Scientist: The target is an HTH cro/C1-type domain-containing protein: MNHTELKALRRFFFLDIVDAANLIAGVSARTWQRYEKGTVTIHKDVVEKINKLKQERKEILKKLSAGEVVNINVTAERNEQELTKILISSVSAELIAKS

The starting nanobody, numbered sequentially, is: QVQLQESGGGLVQAGGSLRLSCAASGRTSGIIAMGWFRQAPGKEREFVTAIHWEFGYSNYADSVKGRFTISRDNAKNTAYLQMNSLKPEDTAVYYCAGLEIIGGPRRRKEVYWGQGTQVTVSS

Computed backbone of the complex, before any changes:
Amino acid sequence: MNHTELKALRRFFFLDIVDAANLIAGVSARTWQRYEKGTVTIHKDVVEKINKLKQERKEILKKLSAGEVVNINVTAERNEQELTKILISSVSAELIAKS
Amino acid sequence: QVQLQESGGGLVQAGGSLRLSCAASGRTSGIIAMGWFRQAPGKEREFVTAIHWEFGYSNYADSVKGRFTISRDNAKNTAYLQMNSLKPEDTAVYYCAGLEIIGGPRRRKEVYWGQGTQVTVSS
């Protein structure tokens, strides 16, 4: 994953830099900006998390497209719950745009 | 059926502000998101912003970020678009749209569009 792909995926997920830094990586917004500029190597844990979010977003898209309610797992950690809510929001906008 | 009605469009000078409203009526209980799109003459309709009805998360096209703010009033089934620091390139017909998830044995998604409201920004 390169820095331009990271920026594109962050925007695709409906994340601003502050939220991406906090919810995905647990880093400062400045560190995240350096990832996106390509001046710092993206940590492998961040790449793994992004790949998991891509898969989760695909499943949310499939469910909402079929008219299924997507529930928040209330036993998950707070950051995971927030990321799922944000992914639902980004899928919802995509479904409107494609209509 | 859901009906969407935009209001608040008009003519404004560059640097000015407008507030658009989109009121939803009819069977609105399944609305999960609302958004704003715009279409300038000779161009394709483009995304401006959207907000999730329950969670309140929103996103913005780059061209409007920092100048436009989406909000909603769930009790009134109304979404708002506050447009500040308007530029001539913001001139377009602005459309409200909503996503509804309908539960039950005949569950489905539905998308509804308003009729559009003209925004014209003069220099």

All structures and binding outcomes here are computed predictions, not measurements.

Does the binder with p.Phe55Tyr and p.Lys109Arg bind more tightly than this parent?

Colleague: No, predicted binding is weaker. In CDR2, Tyr55 still meets target Ile72 and Lys85 but loses Ile88, while Arg109 in CDR3 keeps lysine's contacts. The added hydroxyl may suit that greasy patch poorly, though either mutation could be responsible.

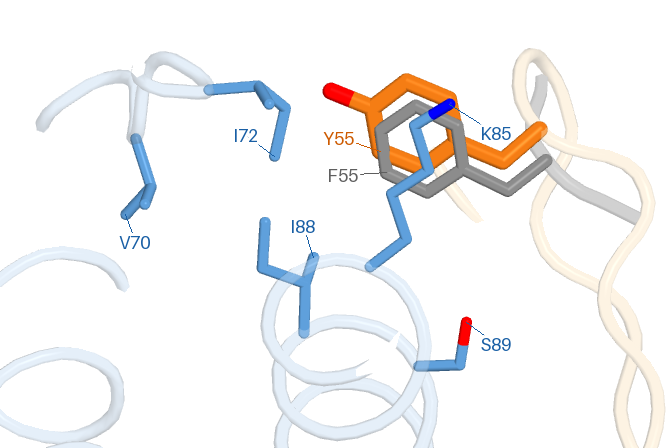
Binder p.Phe55Tyr near target Ile72, Lys85 and Ile88, with the old side chain gray, the new orange and target residues blue. The close-ups each come from a single predicted structure, whose polar contacts are dashed; the description keeps to bonds found in a majority of the models.

Scientist: True or false: p.Arg107Tyr with p.Arg108Ser strengthens binding.

Colleague: False; predicted binding gets far weaker. The parent's Arg107 forms a salt bridge with target Glu68, and its CDR3 neighbor Arg108 grazes target Gly67. Removing both positive charges may matter, but the variant cannot be placed reliably.

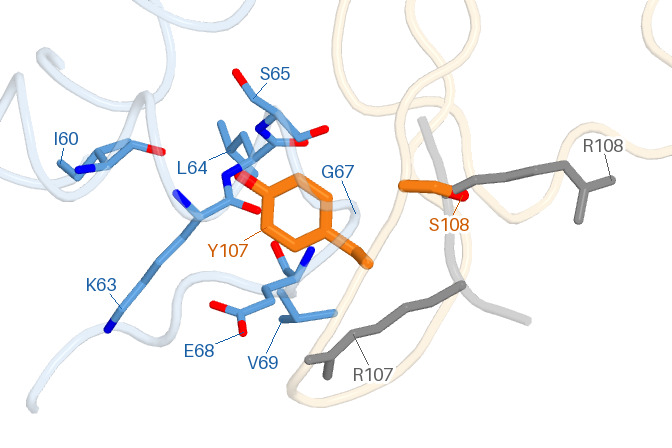
Binder p.Arg107Tyr and p.Arg108Ser, overlaid on the parent's pose near target Gly67 and Glu68.

Scientist: Could p.Met34Val with p.Leu99Thr weaken the interaction?

Colleague: Yes, it is expected to weaken greatly, with no dependable pose. Met34 in CDR1 hardly reaches the target, whereas Leu99 in CDR3 rests against target Ser92, Leu95 and Ile96. Small, polar threonine probably covers that largely hydrophobic helix face poorly, though its effect isn't isolated.

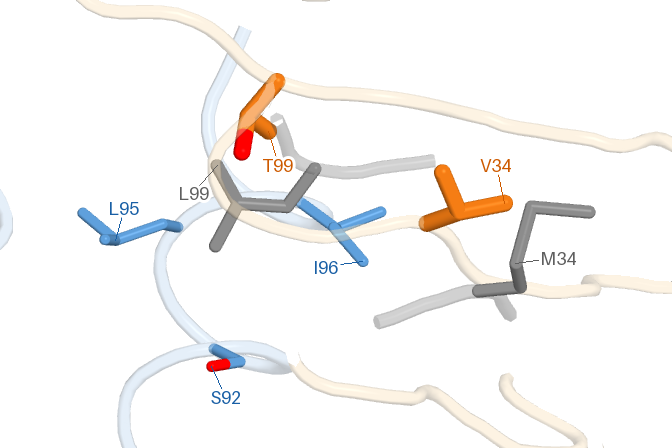
Binder p.Leu99Thr and p.Met34Val near target Ser92, Leu95 and Ile96.

Scientist: Does p.Asn59Ile weaken the interaction?

Colleague: No, the modelled interaction tightens, and this becomes the parent. Asn59 in CDR2 touched target Phe14; isoleucine also reaches Ser89 and Ser90. Binder Phe47 gains target Phe14 and Ala93, although binder His52 and Phe55 lose some packing. A nonpolar side chain seems to complete a hydrophobic cluster around the target's ring.

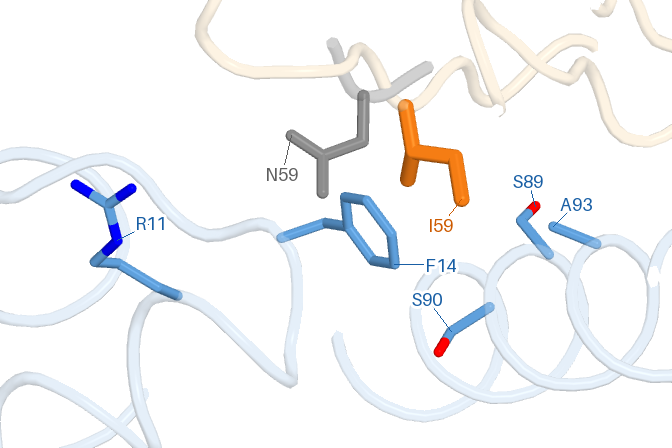
Binder p.Asn59Ile near target Phe14, Ser89 and Ser90.

Scientist: Does the variant with p.Ile59Thr and p.Ile101Phe bind more tightly than that parent?

Colleague: No, predicted binding is much weaker. Thr59 loses target Ser89 and Ser90, and Phe101 in CDR3 keeps target Leu64 but loses Gly67. Isoleucine's shape may fit better at either site.

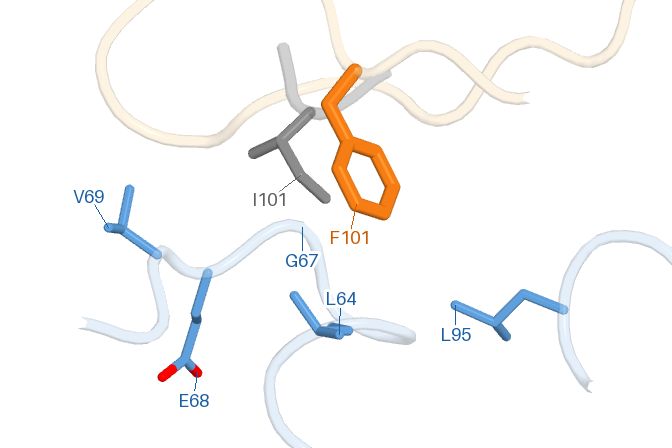
Binder p.Ile101Phe near target Leu64, Gly67 and Val69.

Scientist: True or false: p.Tyr57Trp with p.Arg107Tyr strengthens binding.

Colleague: False; computed binding falls sharply, and the pose shifts. In CDR2, residue 57 leaves target Lys85, Ile86 and Ser89 for Phe14. Binder residue 107 leaves target Gly67 and Glu68 for Ile72, Ile88 and a backbone hydrogen bond with Val70. The new contacts apparently cannot replace the old arrangement.

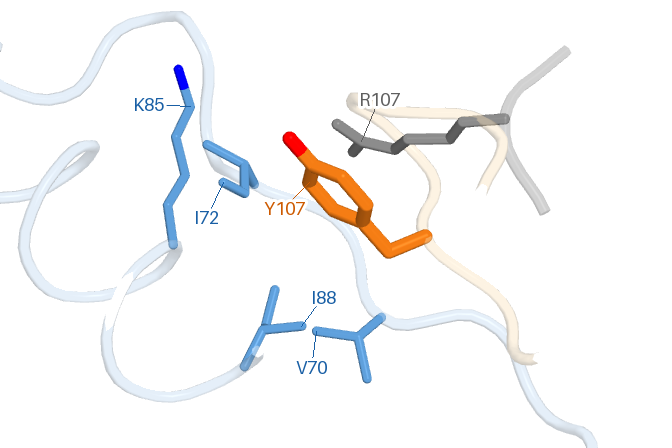
Binder p.Arg107Tyr near target Val70, Ile72 and Ile88, with the parent overlaid on the new pose.

Scientist: Could p.Ala33Phe weaken the interaction?

Colleague: Yes, the prediction is far weaker, with no trustworthy placement. Ala33 in CDR1 only brushes target Ser92, and a large ring may not be accommodated in this parent.

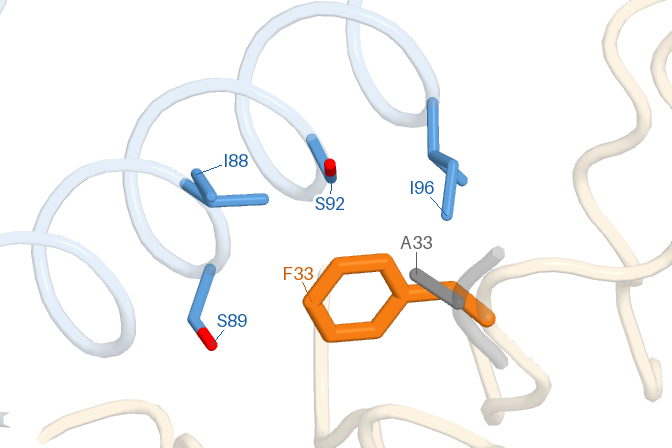
Binder p.Ala33Phe near target Ser89, Ser92 and Ile96.

Scientist: Does p.Phe55Leu with p.Gly98Leu weaken the interaction?

Colleague: Yes, it weakens the predicted interaction. Leu55 keeps target Ile72 and Lys85, while Leu98 in CDR3 makes no consistent contact where glycine skimmed target Ile96. Binder Ile32 and Ile101 both lose target Leu64, so added bulk may disturb the loops.

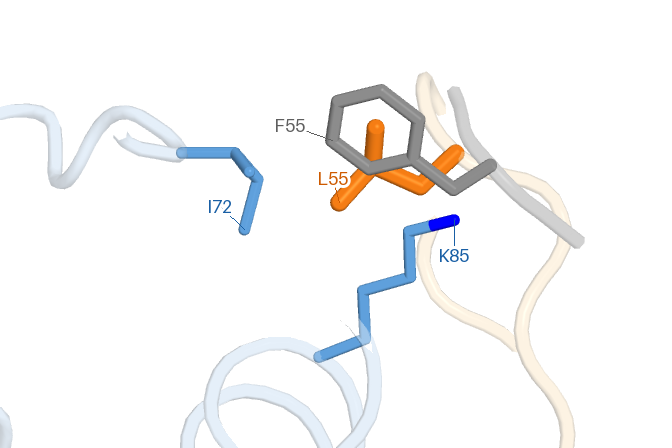
Binder p.Phe55Leu near target Ile72 and Lys85.

Scientist: Does the variant with p.Ile32Tyr and p.Ala33Thr bind more tightly?

Colleague: Yes, it is predicted to bind more tightly, and both CDR1 mutations join the parent. Tyr32 retains target Leu64, adds Ile88 and hydrogen-bonds to the Val70 backbone. Thr33 packs against and hydrogen-bonds to target Ser92, which alanine scarcely reached. Pairing packing with a hydroxyl plausibly outweighs losses elsewhere, including binder Arg107's contact with target Glu68, but the credit can't be divided.

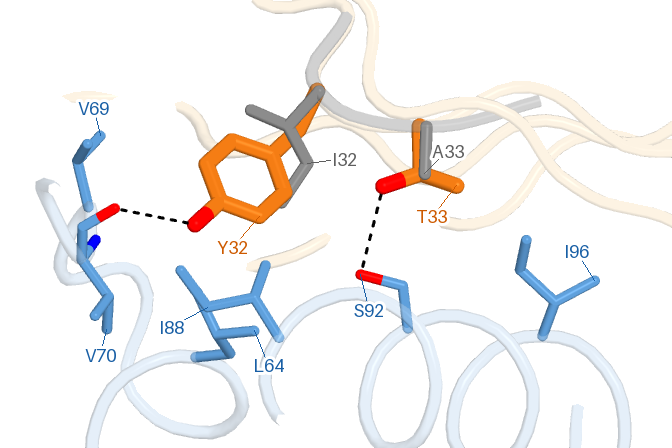
Binder p.Ile32Tyr and p.Ala33Thr near target Leu64, Val70, Ile88 and Ser92.

Scientist: True or false: the reversion p.Ile59Asn strengthens binding.

Colleague: False; modelled binding gets weaker. Asn59 keeps target Phe14 and Ser89 and even hydrogen-bonds to the latter, but binder Phe55 loses target Ile72, and binder Tyr57 loses target Ile86. The new bond may not repay the cost of stripping water from an amide.

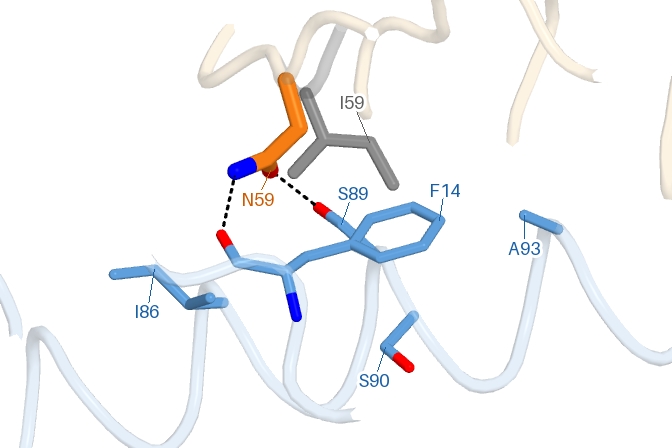
Binder p.Ile59Asn near target Phe14, Ile86 and Ser89.

Scientist: Could p.Arg107Leu weaken the interaction?

Colleague: Yes, a large loss is predicted, and the pose becomes uncertain. In this parent Arg107 only lies against target Gly67, so its contacts don't explain that much damage. Its charge or polarity may matter beyond direct packing.

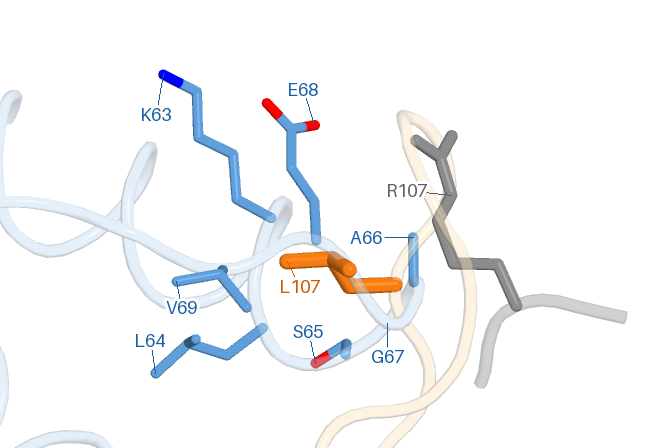
Binder p.Arg107Leu, overlaid on the parent's pose near target Gly67 and Glu68.

Scientist: Does p.Arg108Phe weaken the interaction?

Colleague: Yes, severely in the prediction, leaving no reliable pose. Binder Arg108 merely grazes target Ala66 and Gly67, so again contacts say little. A hydrophobic ring may be unsuitable at this edge of the interface.

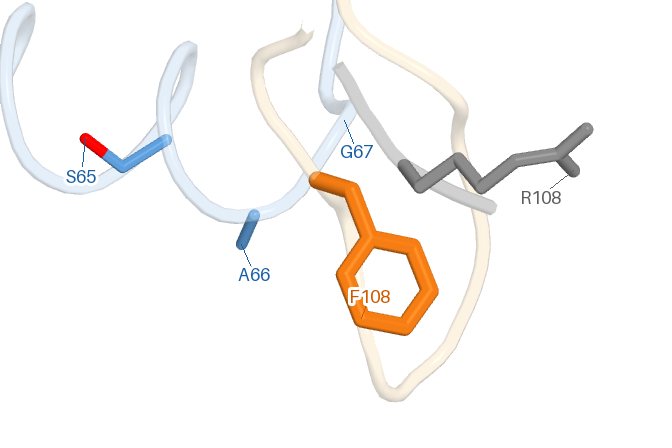
Binder p.Arg108Phe, overlaid on the parent's pose near target Ser65, Ala66 and Gly67.

Scientist: Does the p.Gly98Glu variant bind more tightly?

Colleague: No, expected binding is far weaker, and no convincing complex emerges. Binder Gly98 sits just within reach of target Ile96. Glutamate would bring bulk and charge near that hydrophobic residue; together with the leucine trial, this suggests little room for a side chain.

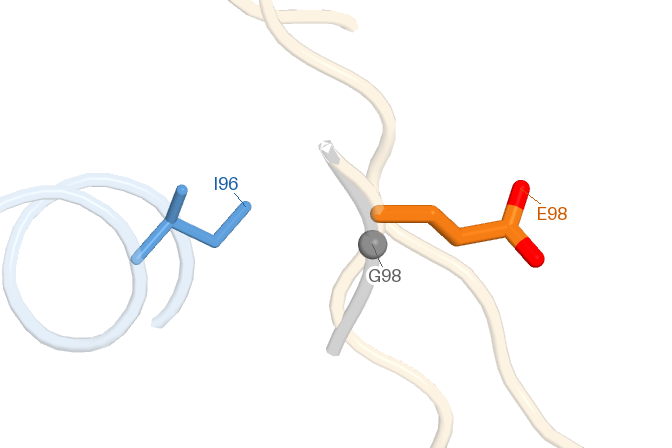
Binder p.Gly98Glu near target Ile96.

Scientist: True or false: p.Ile59Asn with p.Gly103Glu strengthens binding.

Colleague: False; predicted binding weakens. Glu103 in CDR3 reaches target Val69, where glycine had no steady partner, but Asn59 loses target Ser89. Packing on target Ile72 and Ile86 disappears as it did with asparagine alone, so that mutation probably contributes.

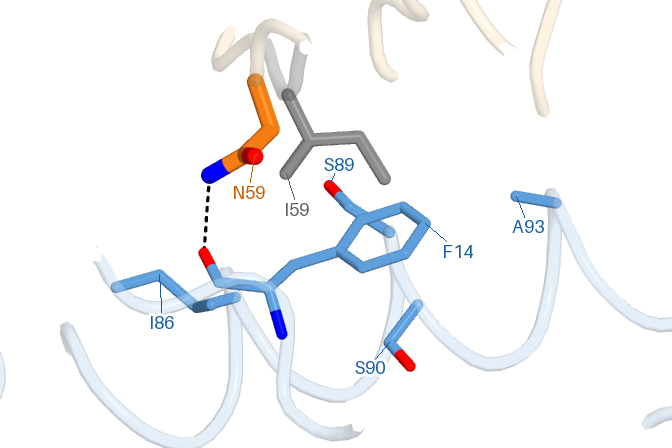
Binder p.Ile59Asn near target Phe14, Ser89 and Ser90.

Scientist: Could p.Thr33Phe with p.Phe55Asp weaken the interaction?

Colleague: Unlikely; it is predicted to strengthen it, and both are carried forward. Phe33 trades threonine's hydrogen bond for broader packing across target Ser89, Ser92 and Ile96. Asp55 gives up target Ile72 for a salt bridge with Lys85, and binder His52 gains target Lys85 and Ile88. Phe33 fared badly earlier, so Tyr32 or Asp55 may help accommodate it; this trial isolates neither mutation.

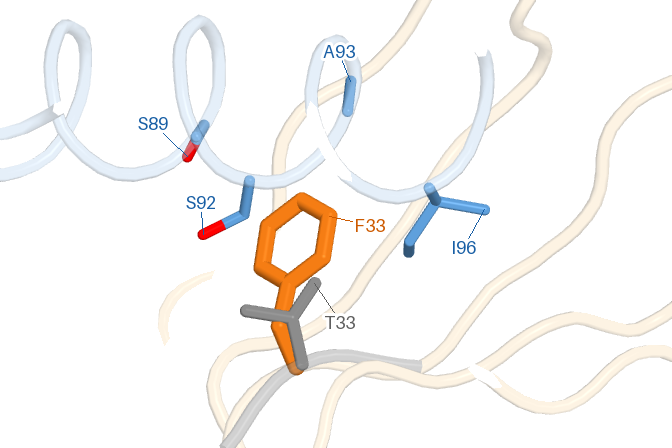
Binder p.Thr33Phe near target Ser89, Ser92 and Ile96.

Scientist: Does p.Tyr57Lys weaken the interaction?

Colleague: Yes, it greatly weakens the modelled interaction. Tyr57 hydrogen-bonds to target Glu82 and lies against Glu82, Lys85 and Ile86. Lysine offers only a salt bridge to Glu82, and binder His52 loses its hold on the same helix. Charge pairing apparently cannot replace the ring's packing.

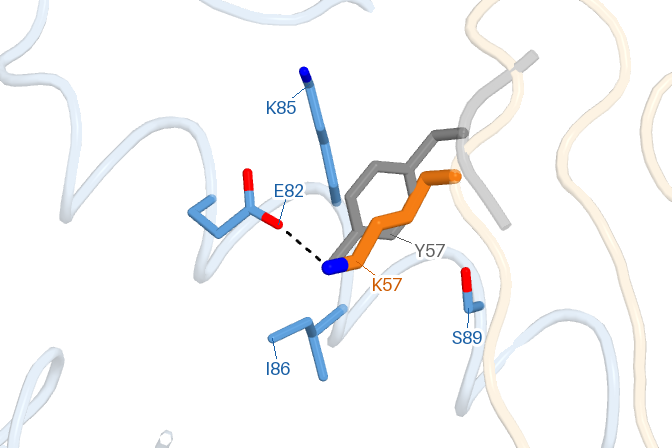
Binder p.Tyr57Lys near target Glu82, Lys85 and Ile86.

Scientist: Does the variant with p.Tyr57Leu and p.Arg107Lys bind more tightly?

Colleague: No, predicted binding is far weaker. Leu57 keeps target Lys85 and Ile86 but loses Glu82, and binder His52 again loses packing. Lys107 preserves the contact with target Gly67, which points toward the missing tyrosine without clearing the lysine.

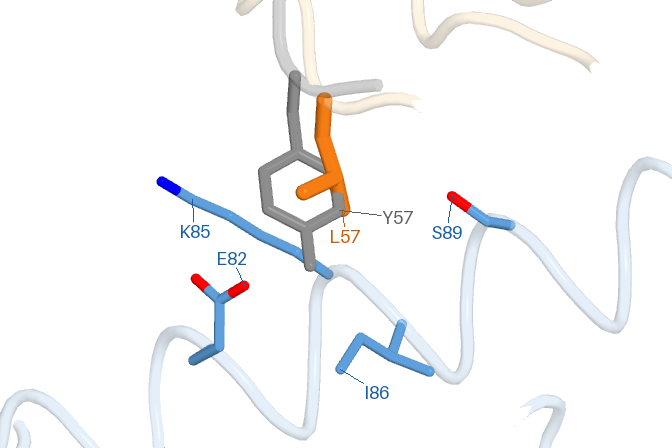
Binder p.Tyr57Leu near target Glu82, Lys85 and Ile86.

Scientist: Which design is best overall?

Colleague: The one carrying p.Ile32Tyr, p.Ala33Phe, p.Phe55Asp and p.Asn59Ile. Its predicted binding is far better than the starting design's, and its interface is confidently modelled.

Its sequence is: QVQLQESGGGLVQAGGSLRLSCAASGRTSGIYFMGWFRQAPGKEREFVTAIHWEDGYSIYADSVKGRFTISRDNAKNTAYLQMNSLKPEDTAVYYCAGLEIIGGPRRRKEVYWGQGTQVTVSS

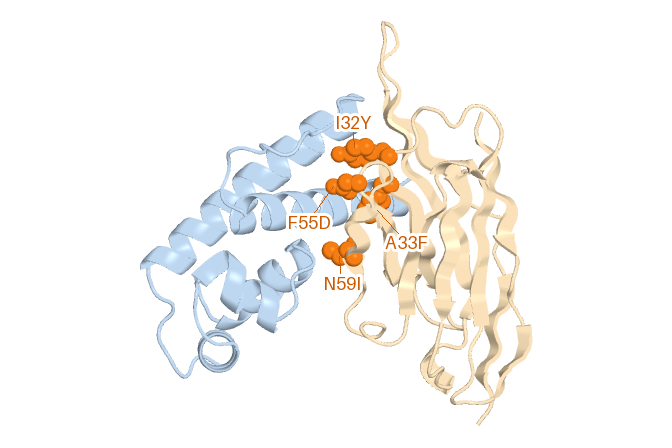
The final complex, with the target pale blue, the binder pale orange and side chains that differ from the start as orange spheres.

Scientist: What does this target want from a binder?

Colleague: The predictions favor hydrophobic cover for the target helix around Ser92, Ala93, Leu95 and Ile96, supplied by binder Phe33, Phe37, Leu99, Val111 and Trp113. Binder Phe47 and Ile59 extend that cover to target Phe14, with isoleucine preferred over asparagine. Binder Tyr32 and Ile101 hold the patch at target Leu64 and Val69.

They also favor polar bonds that come with packing: binder Tyr32 to the target Val70 backbone, binder His52 to target Ser89, and binder Tyr57 to target Glu82. An acidic binder residue 55 can pair with target Lys85, though that gain appears only together with Phe33, and Phe33 is favored only alongside Tyr32 and Asp55.

On the binder, the predictions argue against replacing Tyr57, making 59 or probably 99 polar, adding bulk at Gly98, or swapping Arg107 or Arg108 for hydrophobic residues, however slight their contacts look. A new hydrogen bond or salt bridge is worth judging by the packing that survives around it.